Mutating a nanobody against ribosomal protein bL21

The surface that this nanobody covered on large ribosomal subunit protein bL21 was a patch of strands and adjoining loops, largely hydrophobic with polar side chains mixed in. All structures and binding effects described here were inferred by computation, and none was observed experimentally.

Target sequence: MSYAIVQISGKQYKVSEGDKITVARLEAEEGETVKITDVLLASNGTDVKIGEPLVAGAEVSIRITEHNRAPKIRVAKFKSKSKYRKVNGHKQLQTLVEVIKIKA

Starting nanobody: QVQLVESGGGLVQAGGSLRLSCAASGYTDSIIIMGWYRQAPGKERELVAGIFIGVDVIYYADSVKGRFTISRDNAKNTVYLQMNSLKPEDTAVYYCAAISSRNIRKAYWGQGTQVTVSS

This is the structural model for those sequences.
């Protein structure tokens, strides 16, 4: 089973062709294919290429499927006398991608 | 910066065992790979074993599979290489290496520790 270990936006992912993974928001548009060259390891199931530190000539093509936001979390504050801690909502920007091709 | 300190090398008879240690210090929170390389005289340096911390993947070279075990103590930022069933061809200088996510194009290296396996 072929796979690669890549770094995208400071995080590492173990990916195989056809995988659908969520990463930190990427700037590319939905439908766009992006080539990731920060490949740390690539395997074709029998041969493994280890980067020193990157695998030269290797790339992983991903297609941007969707840009999403994580659900907001809110704690409503009621009127006066409330002693509840207020937790503001936050937005986590995410990008869903499909791994199209691993070229090693 | 990351500093690596190796220990555990020495002389051992064939069939014996050694355990190497590599302690990382400095900006260790961003380390994503730690591993062991070796270089015998007149040979190219080769990766022996590595831990890809961010994705929990462990790699072993075919020549050491089943004999060597790499492990990590998260609390101490230390990796170990347990070397069992040693052979004379395992004789080499063993180097610890680390990669940081802050600059994946640069590896940090220890000074190396000599392992000598006598027949």
């Amino acid at each position: 089973m072929s796979y690669a270990i890549v770094q995208i936006s400071g995080k590492q992912y173990k990916v195989s062709e056809g995988d659908k993974i969520t990463v930190a928001r990427l700037e590319a548009e939905e439908g766009e294919t992006v080539k990731i060259t920060d490949v740390l390891l690539a395997s074709n199931g029998t041969d493994v290429k280890i980067g020193e530190p990157l695998v030269a000539g290797a790339e992983v093509s991903i297609r941007i499927t969707e840009h999403n936001r994580a659900p907001k979390i809110r704690v409503a504050k009621f009127k006066s006398k409330s002693k509840y801690r207020k937790v503001n909502g936050h937005k986590q920007l995410q990008t869903l991608v499909e791994v199209i091709k691993i070229k090693a | 910066q990351v500093q690596l300190v190796e220990s555990g090398g020495g002389l051992v008879q064939a069939g014996g065992s050694l355990r190497l240690s590599c302690a990382a210090s400095g900006y260790t929170d961003s380390i994503i790979i730690m591993g062991w390389y070796r270089q015998a005289p007149g040979k190219e340096r080769e990766l022996v074993a590595g831990i890809f911390i961010g994705v929990d993947v462990i790699y072993y070279a075919d020549s050491v599979k089943g004999r060597f075990t790499i492990s990590r103590d998260n609390a101490k930022n230390t990796v170990y290489l347990q070397m069992n069933s040693l052979k004379p061809e395992d004789t080499a200088v063993y180097y610890c290496a680390a990669i940081s996510s802050r600059n994946i194009r640069k590896a940090y290296w220890g000074q190396g520790t000599q392992v000598t396996v006598s027949s």

Numbering runs sequentially along each chain and follows no antibody scheme. At the start, CDR2 lay over target I5, L40 and L41, CDR1 touched Q12 and L40, and CDR3 reached Q7, D38, P53 and L54. Each variant was compared with the reference, meaning the best design up to that point.

The first mutation was I99T in the binder's CDR3, where isoleucine rested against target P53. Under I99T, predicted binding was better, and the variant became the reference. Threonine kept the proline contact, so the contacts do not explain the gain, although a smaller, more polar side chain may suit this spot.

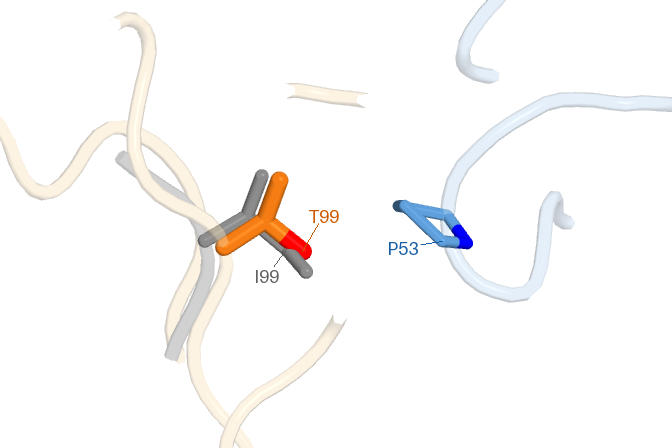
I99T beside target P53, with the old side chain gray, the new one orange and target residues blue. Each close-up shows one of several predicted models, with close polar atoms joined by dashes; the text goes by what most predictions agree on, which may be fewer bonds.

In CDR1, I32L replaced an isoleucine that lay against target Q12. The predicted result was a large impairment. Leucine still met Q12, and binder G54 and V55 even gained backbone hydrogen bonds to it. The shifted branch point may have disturbed the neighboring loops, but the contacts show no clear cause.

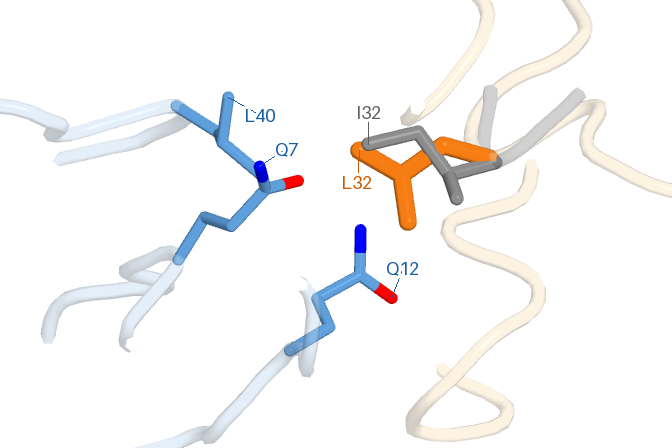
I32L with target Q7, Q12 and L40.

F52G removed the CDR2 ring that covered target I5, L40, L41 and I50. For this variant, predicted affinity declined sharply. The nanobody could no longer be placed reliably, which suggests that the ring anchored it on this aliphatic cluster.

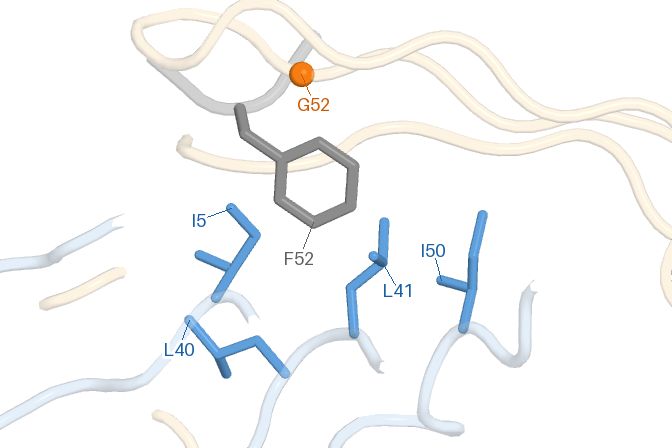
F52G with target I5, L40, L41 and I50.

V55L lengthened a CDR2 side chain that touched target I5, Q12 and Y13. According to the structural model, it decreased binding. Leucine kept I5 and Q12 but lost Y13, perhaps because compact valine fitted the strand surface more closely.

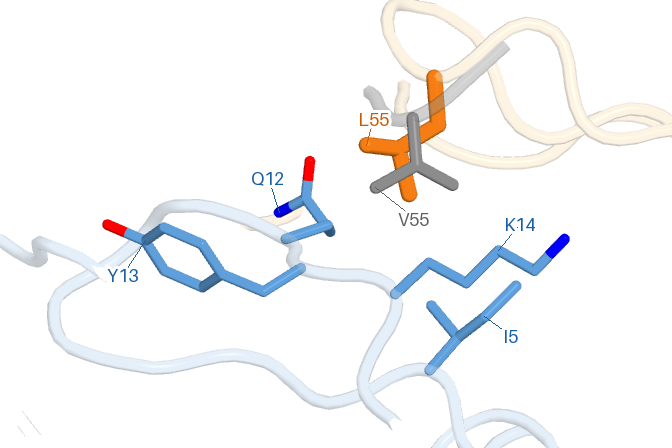
V55L with target I5, Q12, Y13 and K14.

F52S put a small hydroxyl side chain in place of the ring over target I5, L40, L41 and I50. The predicted effect was much weaker binding. Serine only grazed I5, and a new contact between binder I32 and target L40 apparently could not replace the lost nonpolar surface.

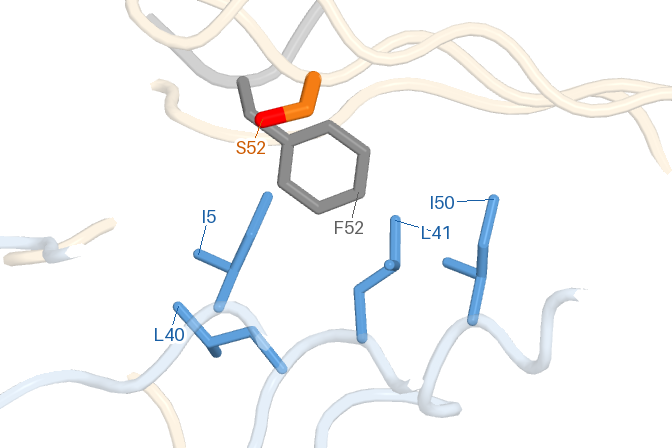
F52S with target I5, L40, L41 and I50.

K106Y changed a CDR3 lysine that only brushed target P53. Predicted binding was about level with the reference, which was retained. Tyrosine was just as marginal a contact, so this position probably lay too far out to matter much.

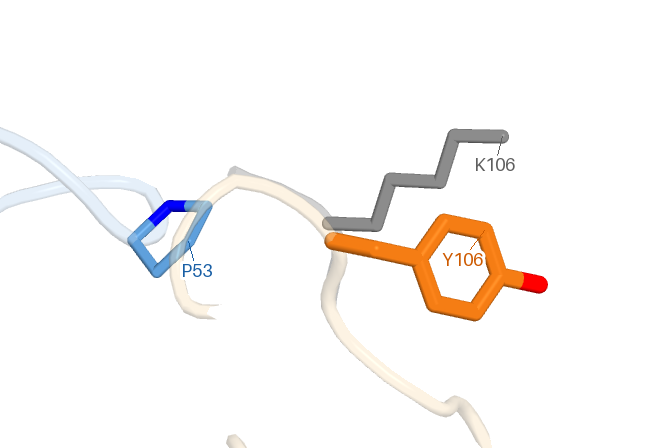
K106Y beside target P53.

S101A removed the hydroxyl from a CDR3 residue whose backbone hydrogen-bonded to target Q7. Under this mutation, modelled binding was essentially unaffected, and serine stayed. Alanine preserved the bond, as one would expect when the main chain does the work.

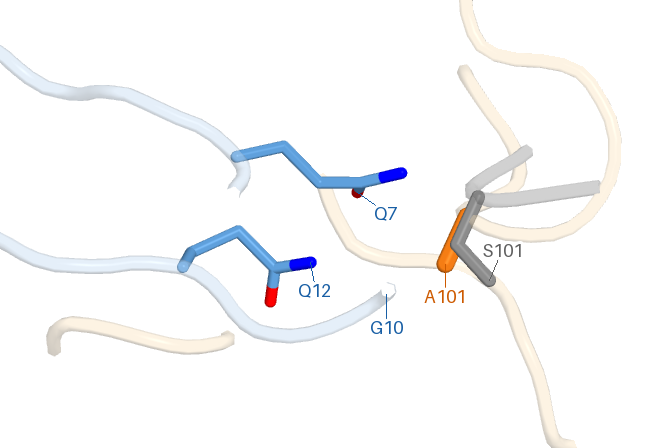
S101A with target Q7, G10 and Q12.

I104W introduced a bulky indole where the CDR3 isoleucine nestled among target Q7, D38 and L54. This was a predicted impairment, and a severe one. No dependable binding arrangement emerged, most likely because the space could not take so large a ring.

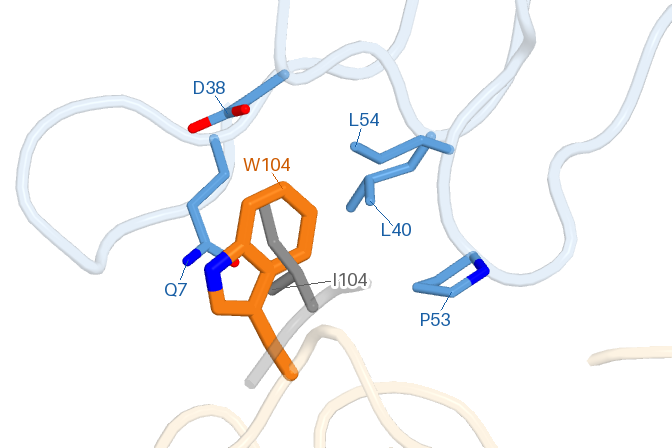
I104W with target Q7, D38, L40, P53 and L54.

I32Y placed an aromatic side chain at the CDR1 position that touched target Q12. For this variant, computed affinity fell steeply. Tyrosine reached L40 as well as Q12, so lost contact was not the explanation, and its bulk may have been awkward to accommodate.

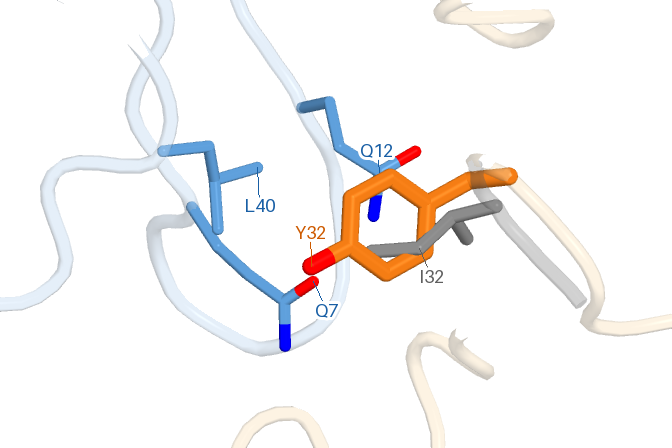
I32Y with target Q7, Q12 and L40.

F52N substituted an amide for the binder's ring on target I5, L40, L41 and I50. The model indicated decreased binding, though the drop was milder than with glycine or serine. Asparagine held only I5, presumably being too short and polar to cover the rest.

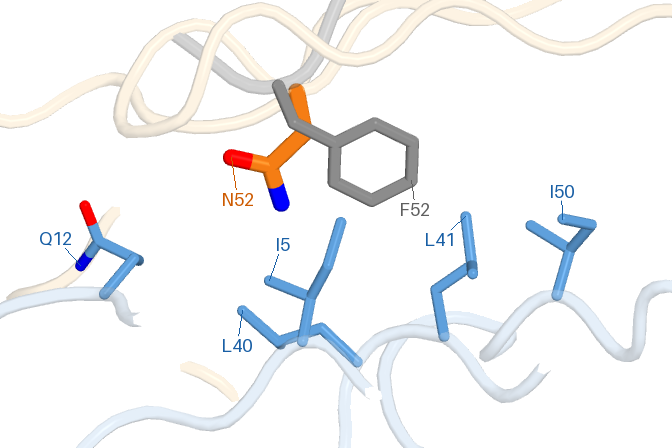
F52N with target I5, Q12, L40, L41 and I50.

F52D brought a negative charge to the same position, in place of the ring on those four aliphatic residues. The computed effect was far weaker binding. Aspartate also held only I5, while binder Y59 picked up target L41 and binder A107 picked up P53. A carboxylate is costly to strip of water, which may be why it fared worse than asparagine.

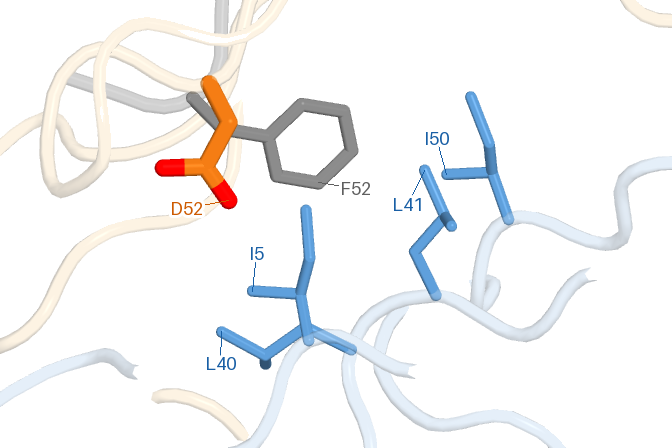
F52D with target I5, L40, L41 and I50.

V57Y enlarged a CDR2 valine whose only partner was target I5. It was predicted to improve on the reference and was carried forward with I99T. Tyrosine spread across target Y3, I5, K14 and L41 and hydrogen-bonded to Y3. The ring seems to have claimed surface beyond valine's reach while also finding a polar partner.

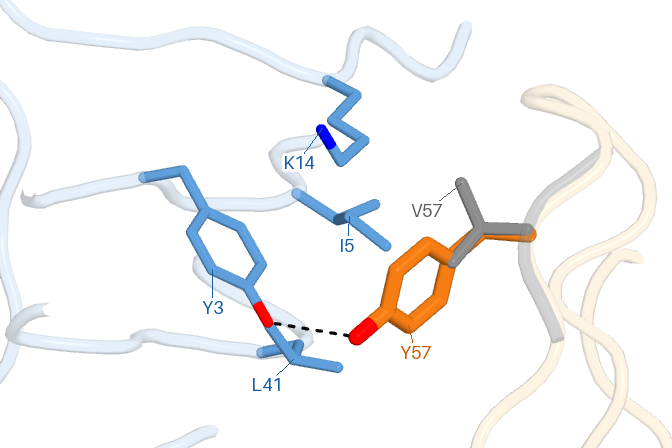
V57Y with target Y3, I5, K14 and L41.

I33R put a long, charged side chain in CDR1, where isoleucine leaned on target L40. Under I33R, predicted binding was better, and this variant became the reference. Arginine still lay along L40 and hydrogen-bonded to the backbone of target L40, G51 and P53. Its aliphatic stem probably stood in for isoleucine while its guanidinium satisfied main-chain carbonyls. Nearby, binder I32 and I104 gained L40, Y59 traded V48 for L41, and V55 lost Y13 and K14.

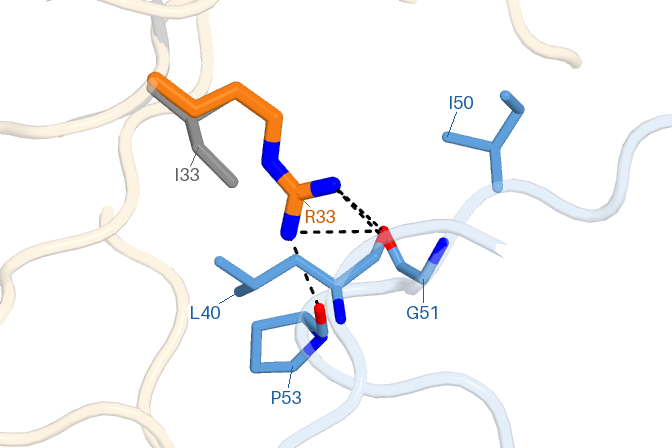
I33R with target L40, I50, G51 and P53.

Y57P replaced the binder tyrosine that bonded to target Y3 and covered I5, K14 and L41. The change was predicted to be an impairment. Proline retained I5 and L41 but lost Y3 and K14, and binder V55 slipped off I5. This supports the value of tyrosine's reach, though proline may also have strained the backbone.

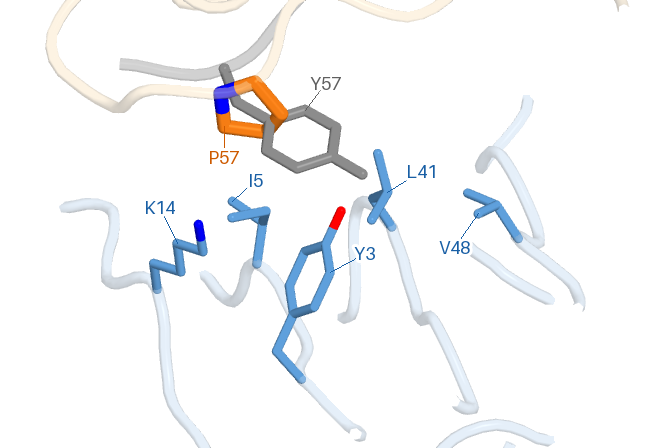
Y57P with target Y3, I5, K14, L41 and V48.

I104V shortened the CDR3 isoleucine, which now touched target Q7, L40 and L54. Predicted affinity held roughly steady, and isoleucine was kept. Valine maintained those contacts and added D38, suggesting that a compact, branched side chain was enough here.

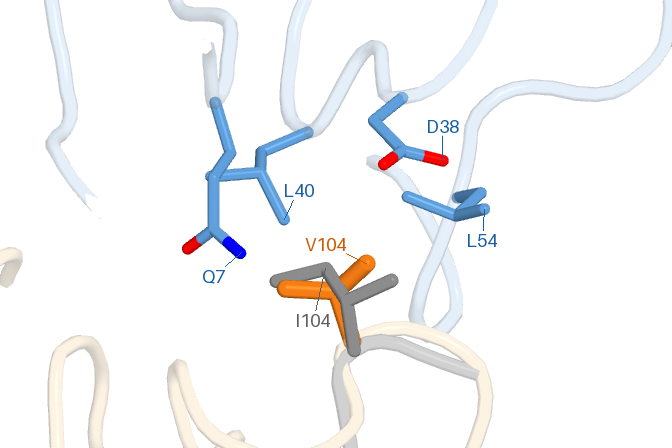
I104V with target Q7, D38, L40 and L54.

I32L was then made in the current reference, where the binder's isoleucine touched both Q12 and L40 of the target. According to the model, it left binding about the same, and it was not adopted. Leucine kept both contacts. The earlier penalty thus depended on context, although V57Y and I33R had both arrived since, so neither can be singled out.

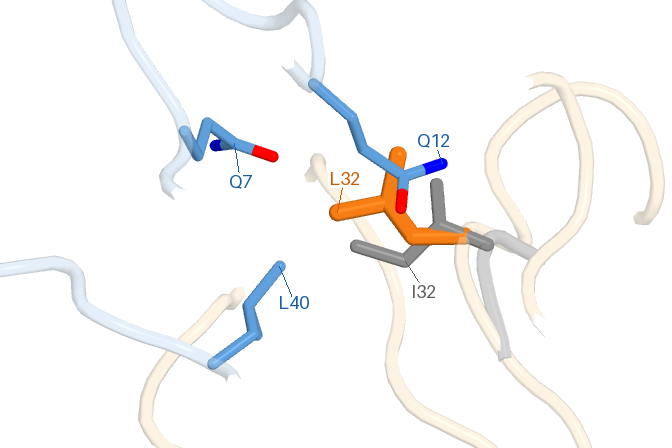
I32L with target Q7, Q12 and L40.

F52G was also repeated, removing a ring that now covered target I5, L40 and L41. The predicted effect was weaker binding, though the drop was less drastic than before. Glycine made no persistent contact, binder V55 lost I5, and Y57 lost both its packing and its hydrogen bond with Y3, while I104 gained D38. The phenylalanine appears to have helped seat its CDR2 neighbors too.

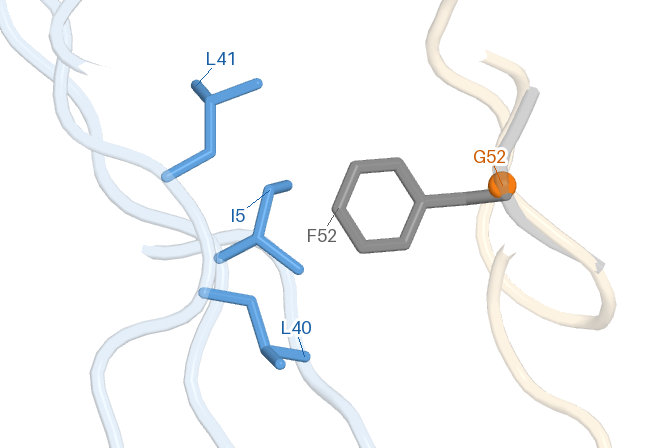
F52G with target I5, L40 and L41.

The best design overall carried I33R, V57Y and I99T. It was predicted to bind far better than the starting nanobody, with a confidently modelled interface.

Final nanobody: QVQLVESGGGLVQAGGSLRLSCAASGYTDSIIRMGWYRQAPGKERELVAGIFIGVDYIYYADSVKGRFTISRDNAKNTVYLQMNSLKPEDTAVYYCAATSSRNIRKAYWGQGTQVTVSS

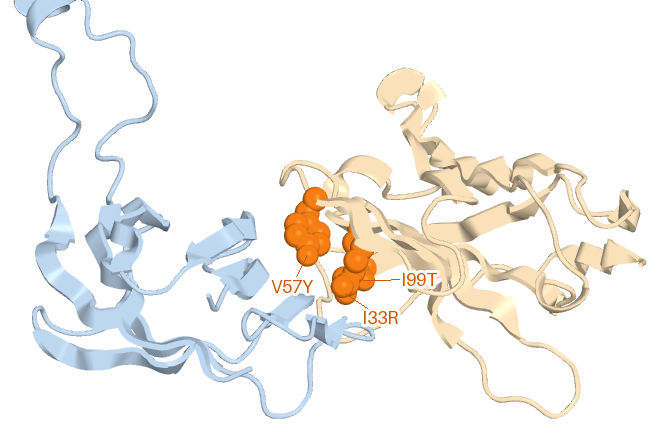
The final complex, with the target pale blue, the binder pale orange and side chains that differ from the start as orange spheres.

For this target, the predictions favor a hydrophobic core bordered by well-placed polar contacts. Binder position 52 wants a large nonpolar side chain over target I5, L40 and L41, and phenylalanine beat every replacement tried. Tyrosine at 57 extends that cover to target Y3, and arginine at 33 engages the backbone of L40, G51 and P53. Compact side chains are favored elsewhere, with valine at 55, threonine at 99, isoleucine or valine at 104, and isoleucine as the safer choice at 32.

In the final model, binder R45 and R105 also formed salt bridges with target E52 and D38, respectively, while binder Y37 met E52 and L47 and Y59 met I50, though none of these positions was varied. Positions 101 and 106 tolerated the substitutions tried. The predictions argue against glycine or small polar residues at 52, proline at 57, leucine at 55, and bulky aromatics at 32 or 104.